A binder for a surface that mixes charged and nonpolar side chains faces a chemical trade-off. Covering hydrocarbon releases water and is generally favorable, but covering a charge or a backbone carbonyl is costly unless the binder supplies a partner for it. Here that surface is a stretch of helices and loops on an archaeal protein of the pyridoxamine 5'-phosphate oxidase family, and the binder is a helical miniprotein of 79 residues. Every structure below, and every gain, loss or tie, is a computed estimate rather than a measurement.

Target sequence: MKDSIEVRRYKERAHYDKETLYKILDNSLFCTISFCEKGTPFSIPMNFTRIDEYIYIHGSCETRIIKILSQGVEASVSITIPGNPVISKKLCDYSMNYSSSIIFGKFEPVNDKNEKLNFFIQMAKKFNPNDWENSEIPQEKDLENVCVLKMKLKDFSSKIRI

Starting binder: MSARELMKAAKRAIVEALFGGDQDFLKRYQDAIKSGDVAEFKRLLRQVRPLADEADQRVIDEALRRADEGGAEEMFRAS

Predicted complex (target, then binder):
């Protein structure tokens, strides 16, 4: 097991199976993507959608962060679904329930127009499940003007406290 | 089923039958509706029908039936 994905404290909260990961990903709309560029750390919130064994993100091709990630830099992706605070008689025992996952990998460009289209349809189903069908299908030019990136769900761990 | 609900169901059926997306096909479908091209609308529905599951085939068949009976304009306005 890679050191970067191993949960070392409160190991009973750790989950390494895909089923737990997918449940957390499918019940969240955004993530935080972290990477380093020239020694400077970045943490950027982005919308995402899981499709099969990948997570997908998108943005304007002119966006600096999209350009950096498309180069295949090492990145981490954090997803947290907050639960309720856990209150205690001692202030130092205050805590919180949560479901969280972290994924390590590299984003790669999605160049196939039908893969891009499928991503936008799946994202729309997640955002607007009752009425996504009324939105227009993007033209091929629209798909060429947006950048879509994906990361393989290979190196990950989850942590749940309930 | 209203024309609006039928057209939403038909588009969903097409997307499912095409495994989430076929930009060329969906563009043709969308363009046929926008331009009022009933013949192309029906042709595309007949083309995708064999790929759909039984429930979605019924949706496609209802859209084809309404188009054959002069209901295409109402369906296209509802889209």
């Amino acid at each position: 097991m890679k050191d970067s994905i191993e949960v070392r404290r409160y190991k009973e909260r750790a989950h390494y199976d895909k089923e737990t990961l997918y449940k957390i990903l499918d019940n969240s709309l955004f993530c935080t993507i972290s990477f380093c560029e020239k020694g400077t750390p970045f943490s950027i919130p982005m919308n995402f959608t899981r499709i099969d064994e990948y997570i997908y993100i998108h943005g304007s091709c002119e966006t600096r962060i999209i350009k950096i990630l498309s180069q295949g830099v090492e990145a981490s992706v954090s997803i947290t679904i907050p639960g309720n605070p856990v209150i205690s008689k001692k202030l130092c025992d205050y805590s919180m329930n949560y479901s969280s996952s972290i994924i390590f990998g590299k984003f790669e460009p999605v160049n196939d127009k039908n893969e891009k289209l499928n991503f936008f349809i799946q994202m729309a189903k997640k955002f607007n499940p009752n009425d996504w069908e009324n939105s227009e299908i993007p033209q091929e030019k629209d798909l060429e003007n947006v950048c879509v990136l994906k990361m393989k769900l290979k190196d990950f761990s989850s942590k749940i406290r309930i | 089923m209203s024309a609006r609900e039928l057209m939403k169901a038909a588009k969903r059926a097409i997307v499912e039958a095409l495994f989430g997306g076929d930009q060329d096909f969906l563009k043709r479908y969308q363009d046929a509706i926008k331009s009022g091209d009933v013949a192309e609308f029906k042709r595309l529905l007949r083309q995708v029908r064999p790929l759909a599951d039984e429930a979605d085939q019924r949706v496609i068949d209802e859209a084809l039936r309404r188009a054959d009976e002069g209901g295409a304009e109402e369906m296209f306005r509802a889209s």

The starting design has no reliably predicted position on the target. It serves as the first baseline, the best design so far, which each round mutates and is compared against. Mutations always belong to the binder.

The first round changes Gln23 to Arg in helix 2, and the variant is a poorer predicted binder. A neutral amide becomes a longer, positive side chain, but neither design docks convincingly, so no contact can explain the loss.

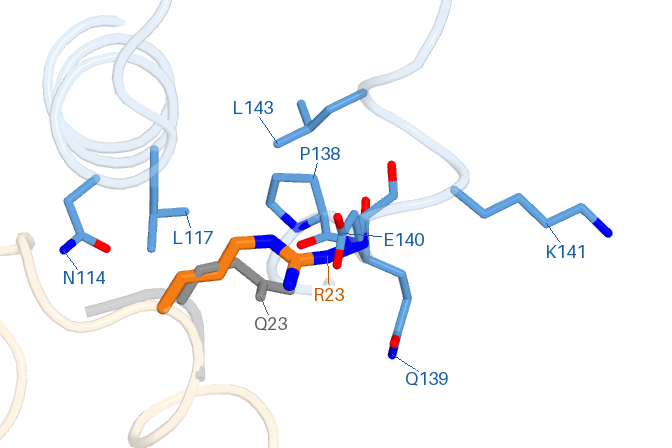
Gln23 to Arg with target residues including Asn114, Leu117 and Glu140; the old side chain is gray, the new one orange and the target's residues blue. In every panel, a dashed line is a polar contact in that particular model; some don't hold up in repeat predictions, and the text doesn't count them.

Gln30 to Arg, farther along helix 2, comes out behind in the prediction. The binder's placement is uncertain with or without the added charge, and the starting design remains the baseline.

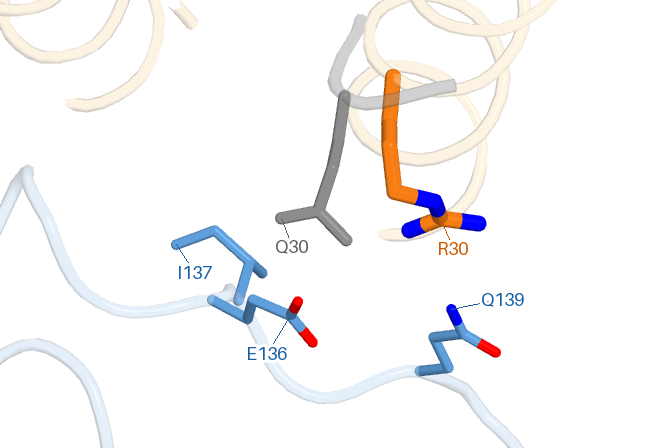
Gln30 to Arg with target Glu136, Ile137 and Gln139.

In helix 1, Lys8 to Met gives a poorer predicted binder. Methionine keeps a long, flexible chain while dropping the charge, but again there is no trustworthy interface to interpret.

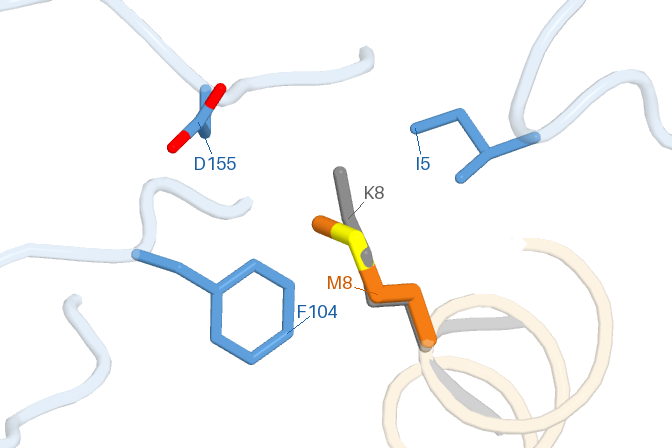
Lys8 to Met with target Ile5, Phe104 and Asp155, the old binder laid onto the new pose.

With Lys27 to Leu in helix 2, the design comes out ahead in the prediction. The binder now takes a definite position, with Leu27 resting against target Ile137 and Gln139. Leucine favors helices and can cover an isoleucine without bringing a charge along, which plausibly helps settle the complex. This variant becomes the baseline.

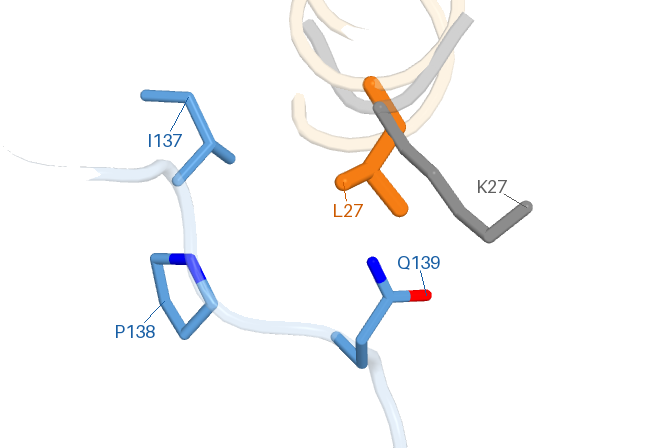
Lys27 to Leu with target Ile137, Pro138 and Gln139.

Gln30 to Tyr makes a much poorer predicted binder. In the baseline, Gln30 lies against target Glu136 and Ile137 and hydrogen-bonds to the backbone of Ile137. With tyrosine, the docking becomes uncertain again. A rigid ring probably cannot reproduce the amide's fit against this loop.

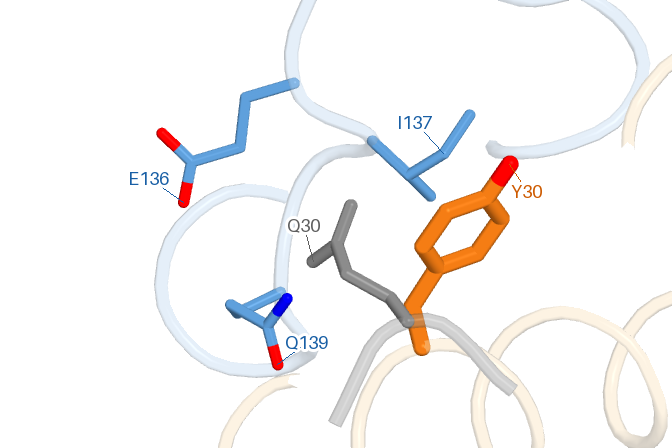
Gln30 to Tyr with target Glu136, Ile137 and Gln139.

Asp24 to Met, in helix 2, leaves the prediction about level. Aspartate forms a salt bridge with target Lys113, whereas methionine leans on Lys113 and Glu140 and its backbone hydrogen-bonds to Asn114. Elsewhere, binder Gln23 gains contact with target Asn118 but loses its hydrogen bond to the Pro138 backbone, while binder Arg12 and Gln30 stop nestling against target Trp132 and Glu136, respectively. Gains and losses seem to cancel, and Asp24 stays.

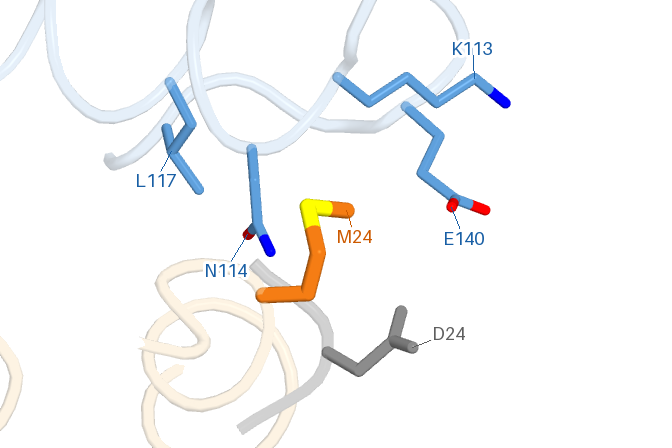
Asp24 to Met with target Lys113, Asn114, Leu117 and Glu140.

Changing Arg12 to Leu in helix 1 puts the design far behind in the prediction. Arginine hydrogen-bonds to the backbone of target Pro129, lies against Trp132 and forms a salt bridge with Glu133. Leucine offers hydrocarbon but neither polar interaction, which may be why the binder no longer finds a dependable position.

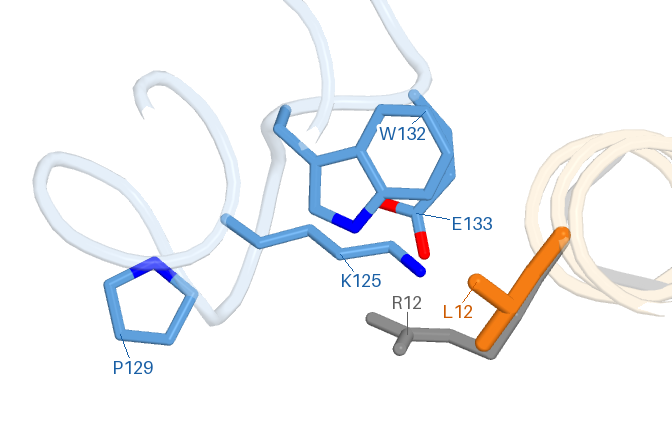
Arg12 to Leu with target Pro129, Trp132 and Glu133, the variant laid onto the earlier design's pose.

At the binder's C-terminus, Ser79 to Lys is neutral in the prediction. Both side chains merely graze target Asn134, so the new charge apparently has little to act on. The baseline is unchanged.

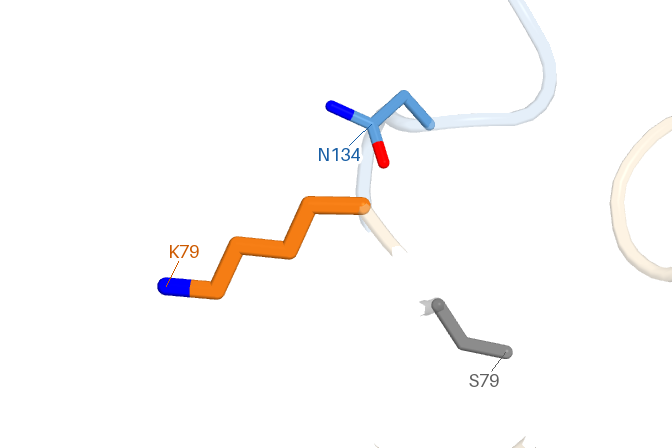
Ser79 to Lys with target Asn134.

The next round combines Phe19 to Leu, Leu26 to Ser and Lys34 to Arg, and yields a far poorer predicted binder. In the baseline, Phe19 in a loop just brushes target Asn118, while in helix 2 Leu26 covers Ile137 and Lys34 pairs with Glu136. The variant cannot be placed reliably. Losing nonpolar cover at position 26 is a reasonable suspect, but the effects of these mutations cannot be separated.

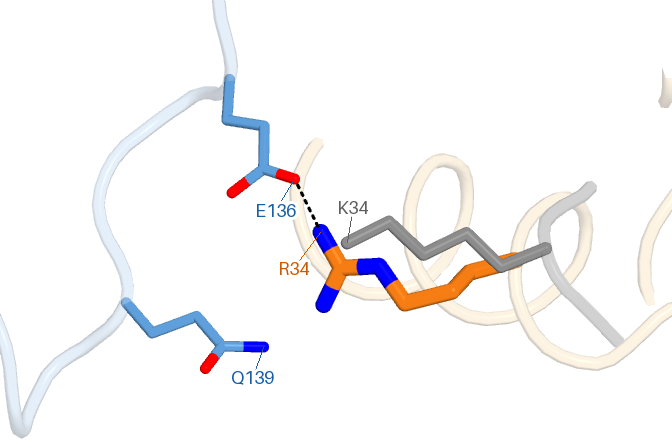
Lys34 to Arg with target Glu136 and Gln139.

Arg12 to Glu falls far behind in the prediction. The defined docking disappears, along with arginine's contacts to target Pro129, Trp132 and Glu133. Glutamate cannot donate the backbone hydrogen bond and would be expected to repel Glu133. Taken with the leucine result, this suggests that the position needs a long, positive hydrogen-bond donor.

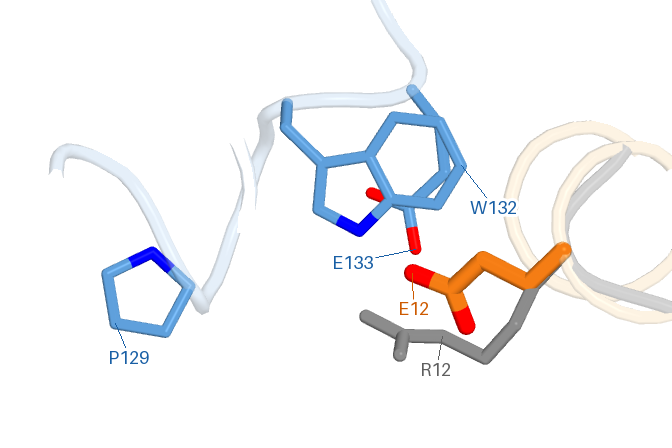
Arg12 to Glu with target Pro129, Trp132 and Glu133, the variant laid onto the earlier design's pose.

For Gln30 to Ile, the result is a much poorer predicted binder, again with no settled placement. Although target Ile137 is nonpolar, an isoleucine side chain cannot replace glutamine's hydrogen bond to its backbone. Since arginine and tyrosine can donate hydrogen bonds yet also lose ground, the amide's size and geometry probably matter too.

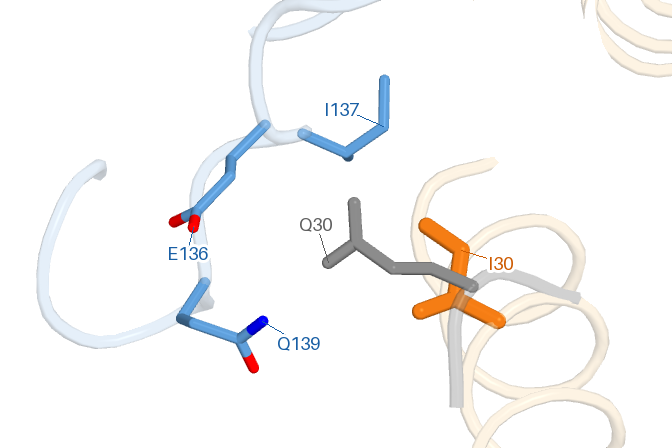
Gln30 to Ile with target Glu136, Ile137 and Gln139.

Gln23 to Leu comes out far ahead in the prediction. Glutamine touches target Leu117 and Leu143 and hydrogen-bonds to the Pro138 backbone. Leucine gives up that bond but keeps both nonpolar neighbors, adds contact with Lys113 and Glu140, and retains the hydrogen bond from the binder's backbone to Asn114. The likely benefit is hydrocarbon filling a leucine-lined patch, which would suit the earlier arginine poorly. Even though binder Asp24 now sits near the like charge of target Glu140, this variant becomes the baseline.

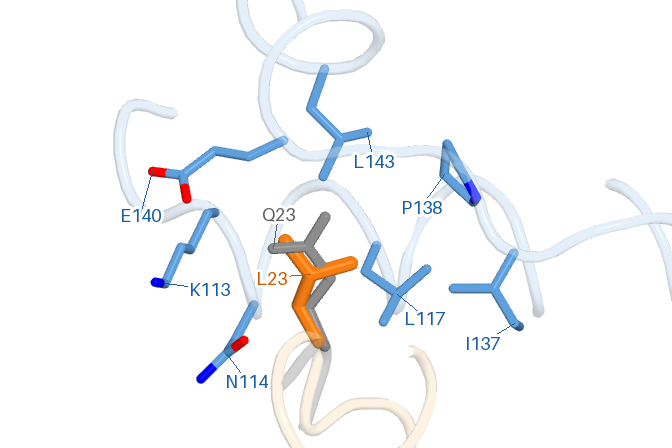
Gln23 to Leu with target Lys113, Leu117, Glu140 and Leu143.

Together, Glu16 to Asp, Phe19 to Arg and Asp24 to Glu make a better predicted binder. In helix 1, Asp16 preserves glutamate's salt bridge to target Lys125. Arg19 loses phenylalanine's slight touch on Asn118 and has no lasting contact. Glu24 has none either, shedding both the salt bridge to Lys113 and the unfavorable approach to Glu140. Relief of that repulsion may help, but no single mutation can be credited. All three enter the baseline.

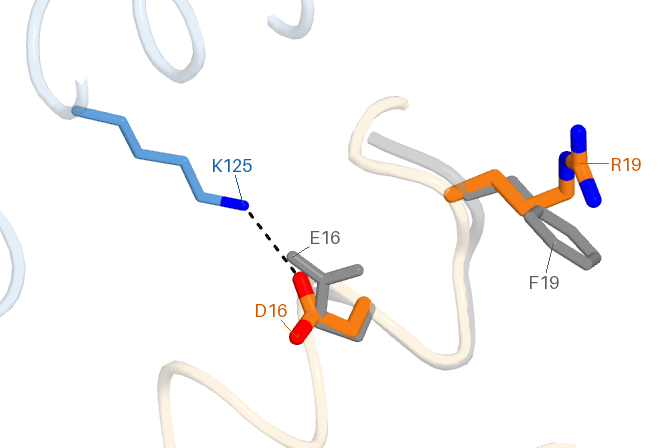
Glu16 to Asp and Phe19 to Arg with target Lys125.

Lys11 to Arg, in helix 1, comes out behind in the prediction. Either residue hydrogen-bonds to the backbone of target Glu133 and Ser135 and rests against Glu133 and Ile137. The contacts do not explain the difference, and Lys11 stays.

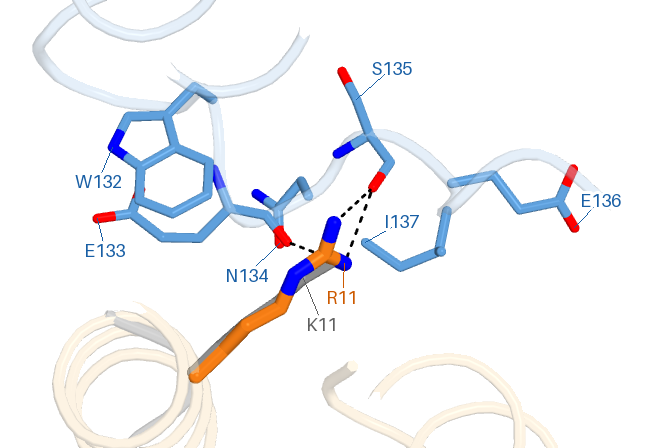
Lys11 to Arg with target Glu133, Ser135 and Ile137.

Asp68 to Glu in helix 4 makes no real difference to the prediction. Neither acid engages the target consistently, and the mutation is not carried forward.

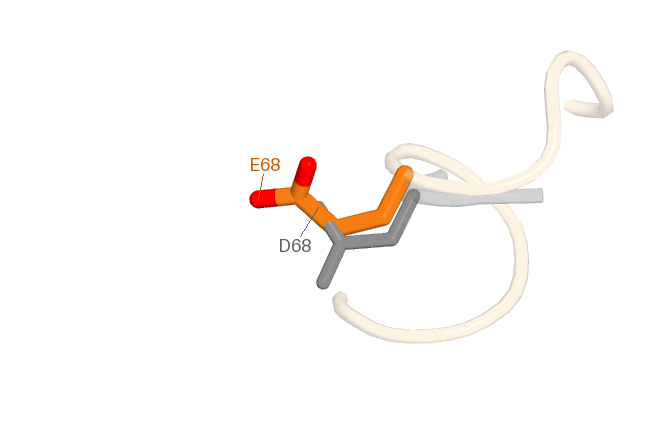
Asp68 to Glu, with no target residue close enough to be drawn.

Leu23 to Ser produces a poorer predicted binder. The binder's backbone still hydrogen-bonds to target Asn114, but the small polar side chain loses contact with Lys113, Leu117, Glu140 and Leu143. This supports the inference that leucine contributes by filling the nonpolar patch.

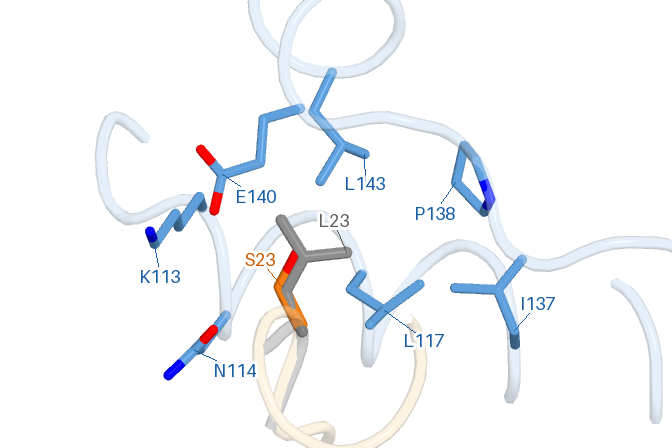
Leu23 to Ser with target Lys113, Leu117, Glu140 and Leu143.

The best design therefore carries Glu16 to Asp, Phe19 to Arg, Gln23 to Leu, Asp24 to Glu and Lys27 to Leu. It is a far better predicted binder than the start, with a confidently modelled interface.

Final binder: MSARELMKAAKRAIVDALRGGDLEFLLRYQDAIKSGDVAEFKRLLRQVRPLADEADQRVIDEALRRADEGGAEEMFRAS

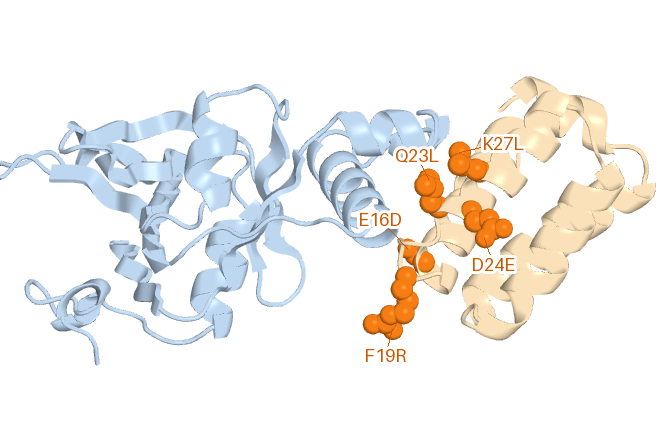
The final complex, target pale blue and binder pale orange, with side chains that differ from the start as orange spheres.

The predictions favor nonpolar contacts supported by well-placed polar ones. On binder helix 2, they favor leucine at 23 against target Leu117 and Leu143, leucine at 27 beside Leu26 on target Ile137, and glutamine at 30 to meet that residue's backbone. On helix 1, they favor Arg12 against target Pro129, Trp132 and Glu133, and lysine over arginine at 11.

The model also places binder Val15 against target Ile121 and Trp132, and pairs binder Arg4 and Lys8 with target Asp131, Asp16 with Lys125, and Lys34 with Glu136, though none of these is tested alone in a docked design. Binder positions 24, 68 and 79 tolerate the changes tried. The predictions argue against removing or reversing the charge at 12, putting a bulky or branched residue in place of Gln30, and leaving a polar side chain at 23.